# Mutating a minibinder against thiamin-phosphate pyrophosphorylase

The target is thiamin-phosphate pyrophosphorylase from Gammaproteobacteria.

Target sequence: MYQPDFPSVPFRLGLYPVVDSVTWIERLLAAGVRTLQLRIKDKRDSEVEEHVVAAIALGRKYHARLFINDYWRLAIKHQAYGVHLGQEDLETTDLSAIRNAGLRLGVSTHDDMEN

Starting binder: REIIFRVTFADAGDDTRSVRDGDVQIRVRRNGNRFTFVWREGDERLELIIDLDDDDEDAYQVELRLFTDNFELIIQASRDGNRLTFLVLRRDRQ

Predicted structure:
């Protein structure tokens, strides 16, 4: 059951930055961005935890919708706004845990435009 | 120094445009009403997903202005019907 008293889109902002550093998270928030993603690839949870914590803290400071890519256990532990996952990850992720923690979930199948 | 990158996509097909100016690399890919913008400069990388969905016929525009110690970056994307325009201005700060 979704939340019908929430606006589906608060305004027509289709801008969604995806960055791999806390420095960029802070720059974007200072510039007025309020929906964004931290995407750090190919690291263990222990290697990224401090960055995830810092990004979440910045997201709270600015009342932003900050999504954590891939690291759903850290996102739950540190009470992120939401988690972003590739569709290939859904079968190996405890989606009930994410939902029960109250986190939003973003899913995509077209993240391979990187070069 | 100053970099200006402006591109207009008149058709609805997929397309990619790019420019390189020294260590600055910009790439914009269009898929329908969606842009994927990637900026690279040295070790810094910024990716933006810009969705100019067409649930009505009014013009849509988004703008992002970023200021760092070293440069200003202004990004504008707009849609008017099937015509999409993308603009990036990068300017060194003194």
């Amino acid at each position: 059951m979704y939340q019908p008293d929430f606006p589906s889109v608060p305004f027509r902002l289709g801008l969604y930055p995806v960055v791999d550093s806390v420095t960029w998270i802070e720059r974007l928030l200072a510039a007025g961005v309020r929906t964004l993603q931290l995407r750090i690839k190919d690291k263990r949870d222990s290697e990224v935890e401090e960055h995830v914590v810092a990004a979440i803290a910045l997201g709270r400071k600015y009342h932003a919708r900050l999504f954590i890519n891939d690291y759903w256990r850290l996102a739950i532990k540190h009470q992120a706004y939401g988690v972003h996952l590739g569709q290939e990850d859904l079968e190996t992720t405890d989606l009930s845990a994410i939902r029960n923690a109250g986190l939003r979930l973003g899913v995509s199948t077209h993240d391979d435009m990187e070069n | 120094r100053e970099i200006i990158f402006r591109v207009t996509f008149a058709d609805a097909g997929d397309d990619t445009r790019s420019v390189r100016d020294g260590d600055v690399q910009i790439r914009v890919r269009r898929n329908g009403n969606r842009f994927t913008f990637v900026w690279r400069e040295g070790d810094e990388r910024l990716e933006l997903i810009i969705d100019l969905d067409d649930d009505d016929e009014d013009a849509y525009q988004v703008e992002l202005r970023l200021f760092t110690d070293n440069f200003e970056l202004i990004i504008q994307a707009s849609r008017d019907g099937n015509r999409l325009t993308f603009l990036v201005l990068r300017r060194d700060r003194q």

All structures and outcomes here are computed, with each effect judged by comparing predicted interfaces, and nothing is measured.

## Step 1: L46F and D55Y

Problem: Binder L46, on strand 5, packs against target W24 and L28, while loop residue D55 grazes target R12. Are L46F and D55Y predicted to make the binder engage the target more strongly?

Solution: No, far less strongly. The variant has no reliable modelled placement, so the starting design remains the parent. A rigid ring may fit poorly in leucine's space, though either mutation could be responsible.

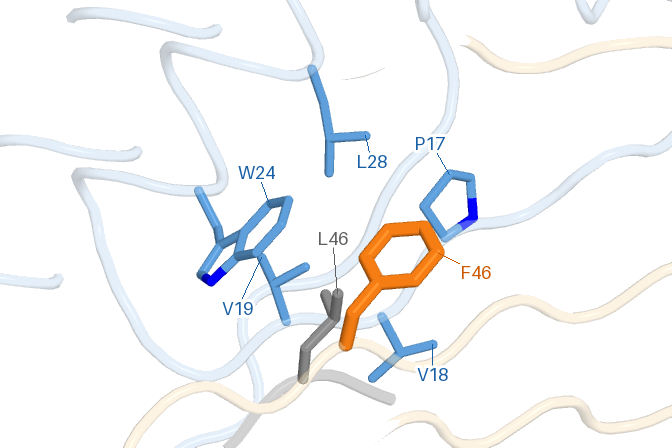
L46F near target P17, V18, V19, W24 and L28, with the old side chain gray, the new one orange and target residues blue. In every panel, a dashed line is a polar contact in that particular model; only those that persist from model to model count as bonds in the text.

## Step 2: I50F and D51F

Problem: On strand 5, binder I50 packs against target L15, and D51 makes a backbone hydrogen bond with target G14. Rate the predicted effect of I50F with D51F: helps, hurts, or neutral?

Solution: It hurts, and the parent stays. F50 touches target L13 and L15, and F51 meets Y16, but the bond to G14 is gone. The added hydrophobic contact probably fails to make up for weaker strand pairing.

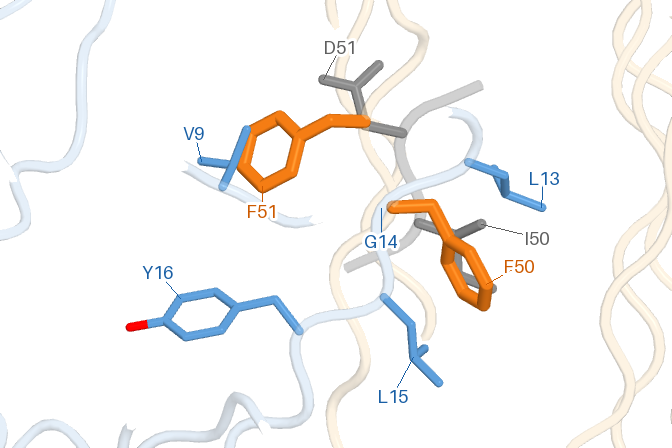
I50F and D51F beside target L13, G14, L15 and Y16.

## Step 3: L66I and L84F

Problem: Binder L66, on strand 6, rests on target W24 and L28. L84, on strand 8, has no lasting target contact. Is predicted binding worse or better with L66I and L84F?

Solution: Better, and this variant becomes the parent. I66 packs against target W24 and R27, F84 makes no lasting contact, and binder Y60 and V62 now reach target L13. Isoleucine favors strands and may present a better surface to the target helix, but F84 could also contribute through the binder's fold.

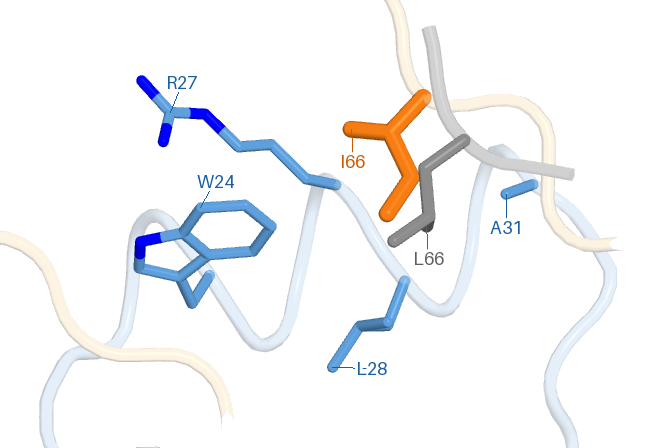
L66I facing target W24, R27, L28 and A31.

## Step 4: L48K

Problem: Binder L48, in the middle of strand 5, packs against target L15 and P17. Is binding expected to be better after L48K, or not?

Solution: Not. It is much worse, with no dependable pose, and the mutation is dropped. Lysine's charge is costly to remove from water, which probably makes it unsuitable for this nonpolar patch.

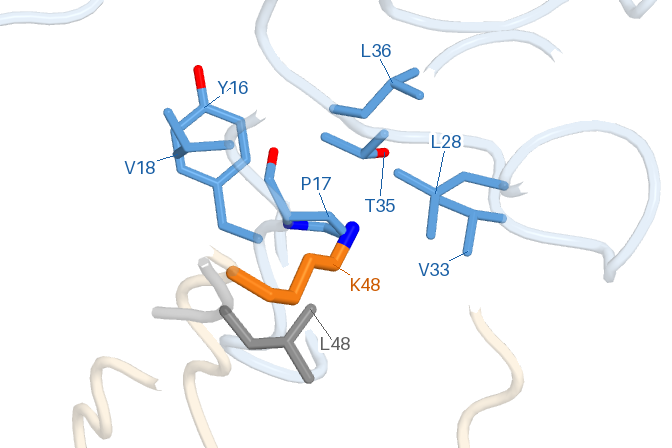
L48K, laid onto the parent's pose, near target Y16, P17, V18, L28 and V33.

## Step 5: Y60S

Problem: Binder Y60 sits in a loop and leans on target L13. How does Y60S change predicted affinity for the target?

Solution: It probably raises it, and S60 is carried forward. Serine has no steady target contact, and binder V62 also leaves L13. However, binder L64 and I66 gain target L28, and binder F71 gains target W24. Removing a bulky peripheral ring may let the sheet settle against the target helix.

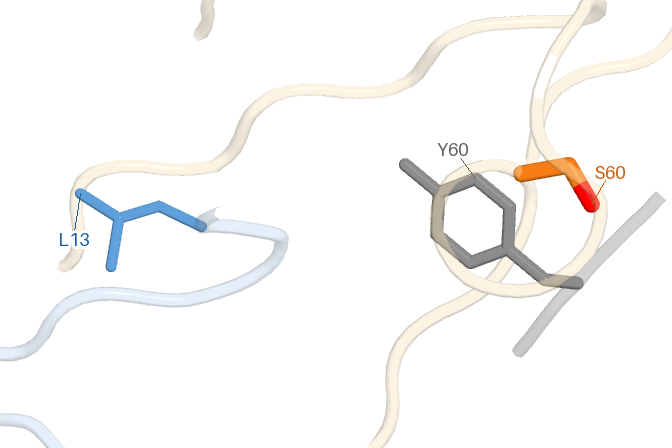
Y60S beside target L13.

## Step 6: R45Q and L48I

Problem: On strand 5, binder R45 lies near the like-charged target R39, and L48 covers target L15 and P17. Describe the change in predicted affinity resulting from R45Q and L48I.

Solution: Predicted affinity falls, so neither is kept. Q45 only brushes the target, and I48 retains leucine's partners. Binder L64 trades target L28 for V33, L46 loses target W24, and D51 loses its backbone bond to target G14. Either mutation may unsettle the pairing strand.

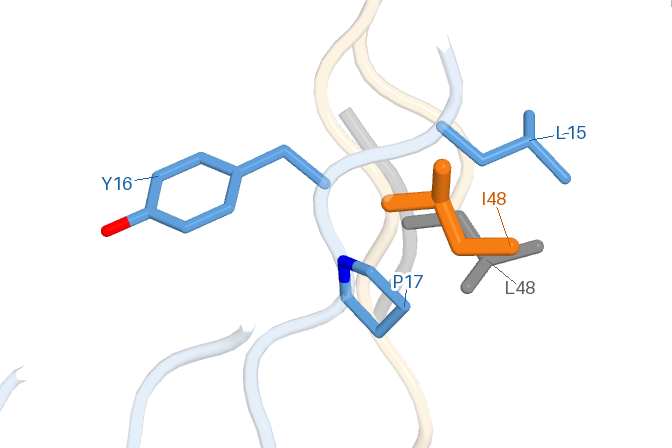
L48I against target L15, Y16 and P17.

## Step 7: L46M and F71L

Problem: Binder L46 contacts target W24 and L28, and F71, on strand 7, also contacts W24. Will L46M and F71L give stronger engagement in the prediction?

Solution: No, much weaker, and the parent stands. M46 touches target V19 and W24 but not L28, while L71 has no steady contact. Binder E44 loses a hydrogen bond to target W24, E47 a salt bridge to target R39, and I66 its packing on target L28. Together the mutations seem to loosen the fit around the helix.

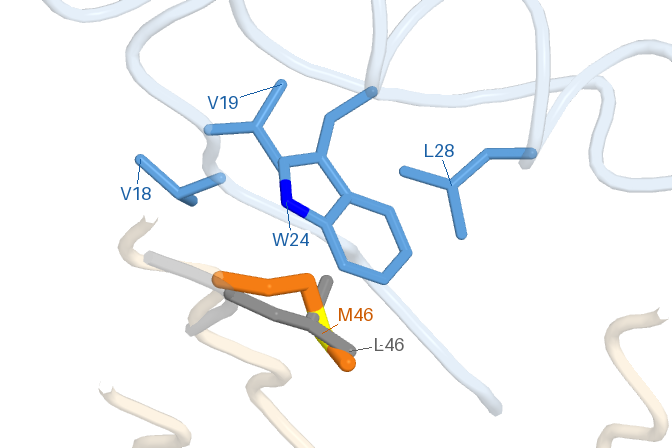
L46M among target V18, V19, W24 and L28.

## Step 8: R45E

Problem: Binder R45 places a positive charge near target R39. Rate R45E for predicted binding: helps, hurts, or neutral?

Solution: It hurts badly and is discarded. E45 forms no salt bridge with R39 and merely skims target W24, while binder L64 and I66 both lose target L28. A further acid beside binder E44 and E47 may disturb the strand, although the contacts do not establish the cause.

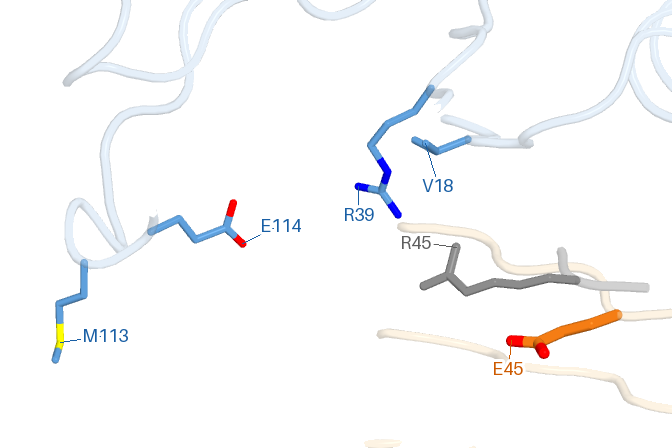
R45E near target V18, R39, M113 and E114.

## Step 9: E2V and D51N

Problem: Binder E2, on strand 1, has no regular target contact, and D51 pairs through its backbone with target G14. Is modelled binding worse or better with E2V and D51N?

Solution: Better, making this the new parent. N51 preserves the backbone bond, and V2 stays out of contact. Binder R34 gains a salt bridge with target D112, while F71 leaves target W24. Both mutations remove a negative charge, which may suit a target rich in acidic residues, but their contributions cannot be separated.

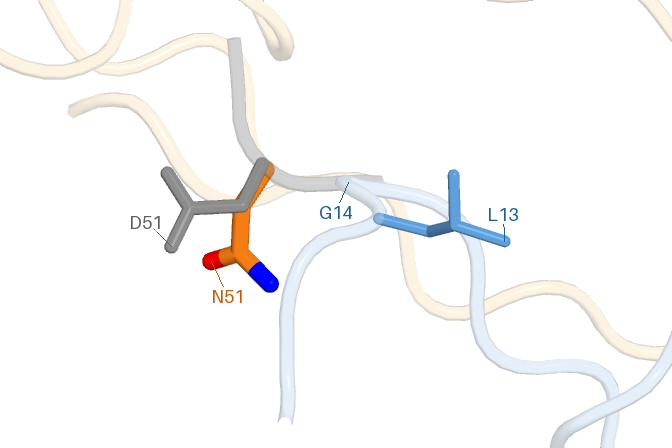
D51N beside target L13 and G14.

## Step 10: L73Y

Problem: Binder L73, on strand 7, makes only glancing contact with target W24. Is predicted binding better after L73Y, or not?

Solution: Not. It is far worse, so leucine stays. Y73 does pack against W24, but binder W39 loses that contact, and L64 moves from target L28 to V33. Leucine may matter mainly by supporting neighboring side chains, an arrangement the larger ring could upset.

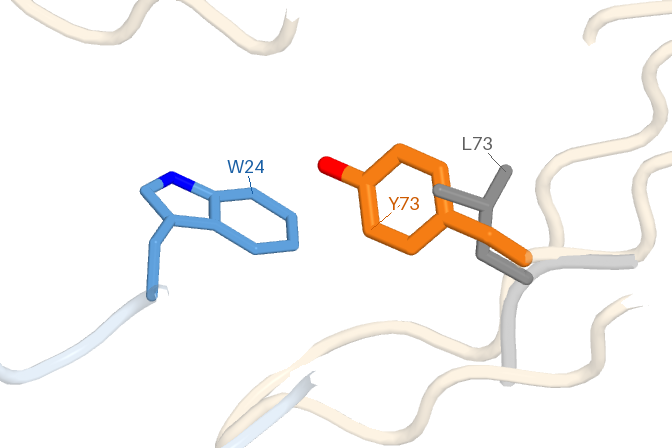
L73Y next to target W24.

## Step 11: F35V and W39F

Problem: On strand 4, binder F35 has no steady target contact, while W39 packs against target W24. How do F35V and W39F change expected affinity?

Solution: They probably lower it, and both are dropped. Neither new residue holds a target contact, and the pose shifts. Binder I49, V62 and L64 gain target V18, L13 and V33, respectively. However, L64 and I66 lose target L28, and the bridge from binder R34 to target D112 breaks. The smaller side chains may leave the interface less well supported.

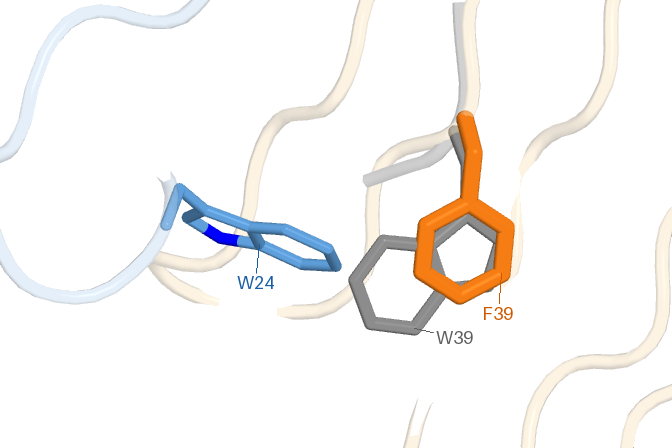
W39F next to target W24.

## Step 12: T36Y and I66W

Problem: Binder T36, on strand 4, lightly touches target D112, and I66 lies against target W24, R27 and L28. Describe what T36Y and I66W do to predicted affinity.

Solution: Predicted affinity falls steeply, and the parent is retained. No trustworthy pose emerges. Tryptophan may be too large for a spot that accepts leucine or isoleucine, though a role for T36Y cannot be excluded.

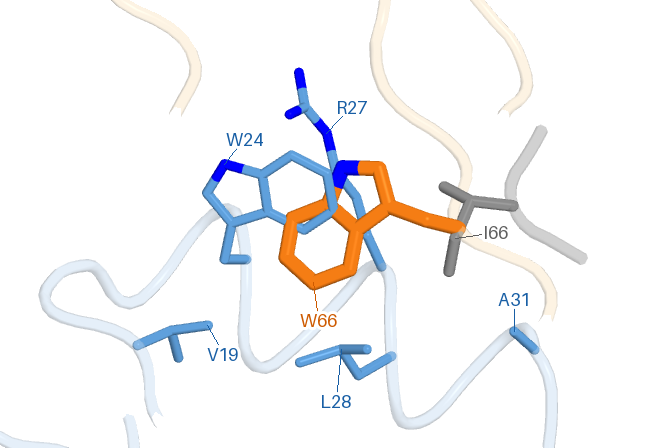
I66W, laid onto the parent's pose, near target V19, W24, R27, L28 and A31.

## Step 13: A59T and L64F

Problem: Binder loop residue A59 makes no lasting target contact, while L64, on strand 6, packs against target L15 and L28. Are A59T and L64F expected to strengthen engagement?

Solution: No, they greatly weaken it, and neither is adopted. T59 stays out of contact, and F64 keeps leucine's partners. Binder V62 gains target L15, but L46 loses target L28. The ring may crowd this region, although this pair alone cannot show that.

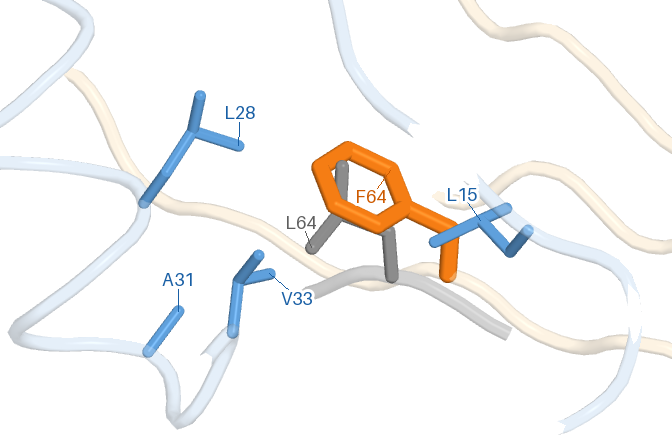
L64F among target L15, L28, A31 and V33.

## Step 14: L64F

Problem: The parent still has L64 against target L15 and L28. Rate the predicted effect of L64F alone: helps, hurts, or neutral?

Solution: It hurts severely, so L64 remains. The mutation is therefore damaging even without A59T. F64 keeps both partners, while binder V62, I66 and F71 gain target L15, A31 and W24, respectively. These contacts do not explain the loss, but leucine's shape may simply fit better.

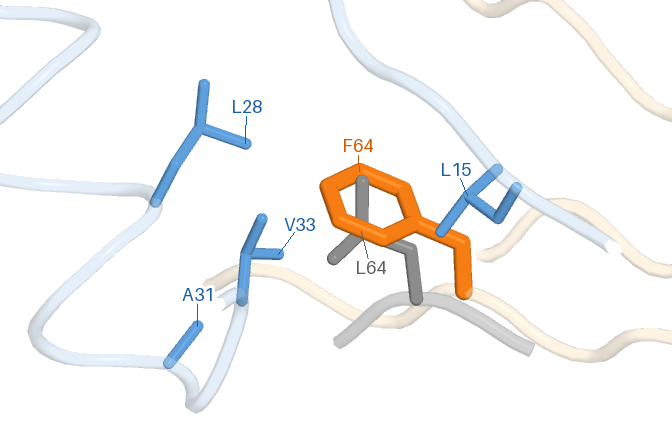
L64F alone, with target L15, L28, A31 and V33.

## Step 15: R34I and R45Y

Problem: Binder R34, on strand 4, forms a salt bridge with target D112, and R45 sits near target R39. Is predicted binding worse or better with R34I and R45Y?

Solution: Neither; it is about the same, and the parent is kept. I34 gives up the bridge, while Y45 packs against target D20 and hydrogen bonds to R39. The loss and gain may cancel, or both may matter little.

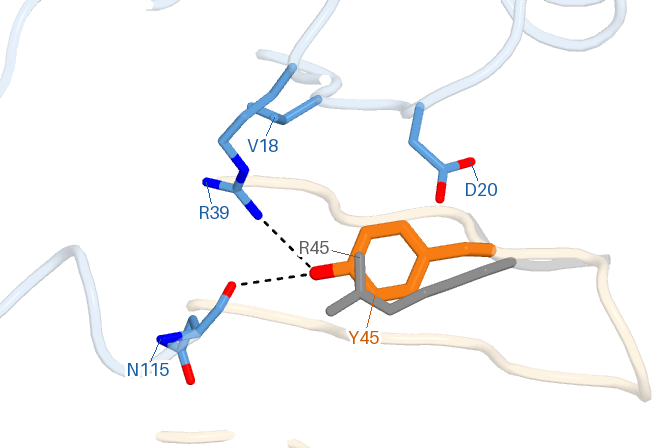
R45Y near target V18, D20, R39 and N115.

## Step 16: L73K

Problem: Binder L73 sits at the fringe of target W24. Is binding computed to be better after L73K, or not?

Solution: Not. It is much worse, and the parent stays. K73 still only grazes W24. Binder F71 gains target R27, but I66 loses R27 and L28, and W39 loses W24. Tyrosine here also costs the W39 contact, which suggests that leucine's compact, nonpolar side chain helps organize its neighbors.

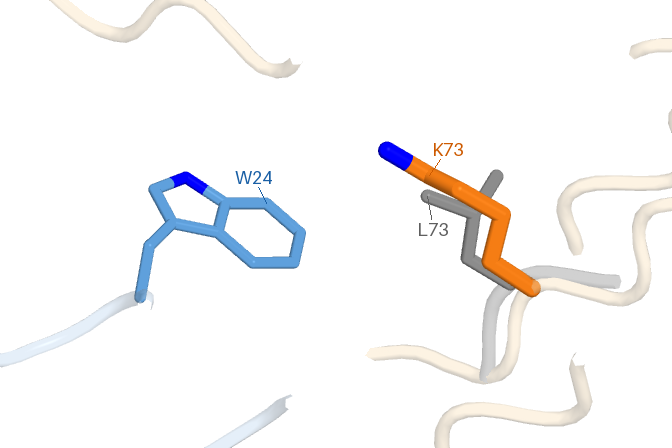
L73K next to target W24.

## The final design

The best design comes from step 9 and carries E2V, D51N, Y60S, L66I and L84F. Its predicted binding is far better than the starting binder's, and its interface is modelled with confidence.

Final binder: RVIIFRVTFADAGDDTRSVRDGDVQIRVRRNGNRFTFVWREGDERLELIINLDDDDEDASQVELRIFTDNFELIIQASRDGNRFTFLVLRRDRQ

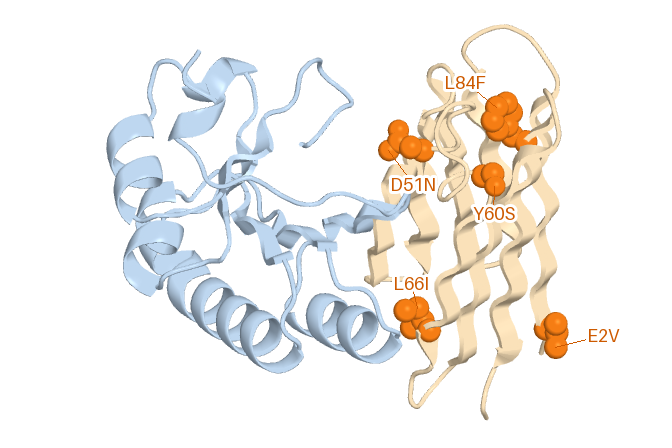
The final complex, with the target pale blue, the binder pale orange and side chains that differ from the start as orange spheres.

## What the predictions favor against this target

The predictions favor an extended binder strand paired with the target backbone. Binder E47, I49 and N51 hydrogen bond to target V18, Y16 and G14, respectively.

Alongside this pairing, they favor medium-sized aliphatic side chains. Binder L48 and I50 cover target L15, with L48 also on P17. L46, L64 and I66 converge on target L28, and L46, I66 and the aromatic W39 pack against target W24. Leucine at binder position 73 appears to support this cluster, and a small serine is preferred to tyrosine at loop position 60.

Charged partners line the rim: binder E44 with target R27, E47 with target R39, and R34 with target D112. The last can be exchanged for other contacts with little predicted change.

The clearest things to avoid in the binder are lysine at 48, glutamate at 45, phenylalanine at 64, and tyrosine or lysine at 73. Aromatics at 46, 50, 51 and 66 are also suspect, though each appears only alongside another mutation. Overall, the predictions reward intact strand pairing and a close fit around target W24 and L28 more than added bulk.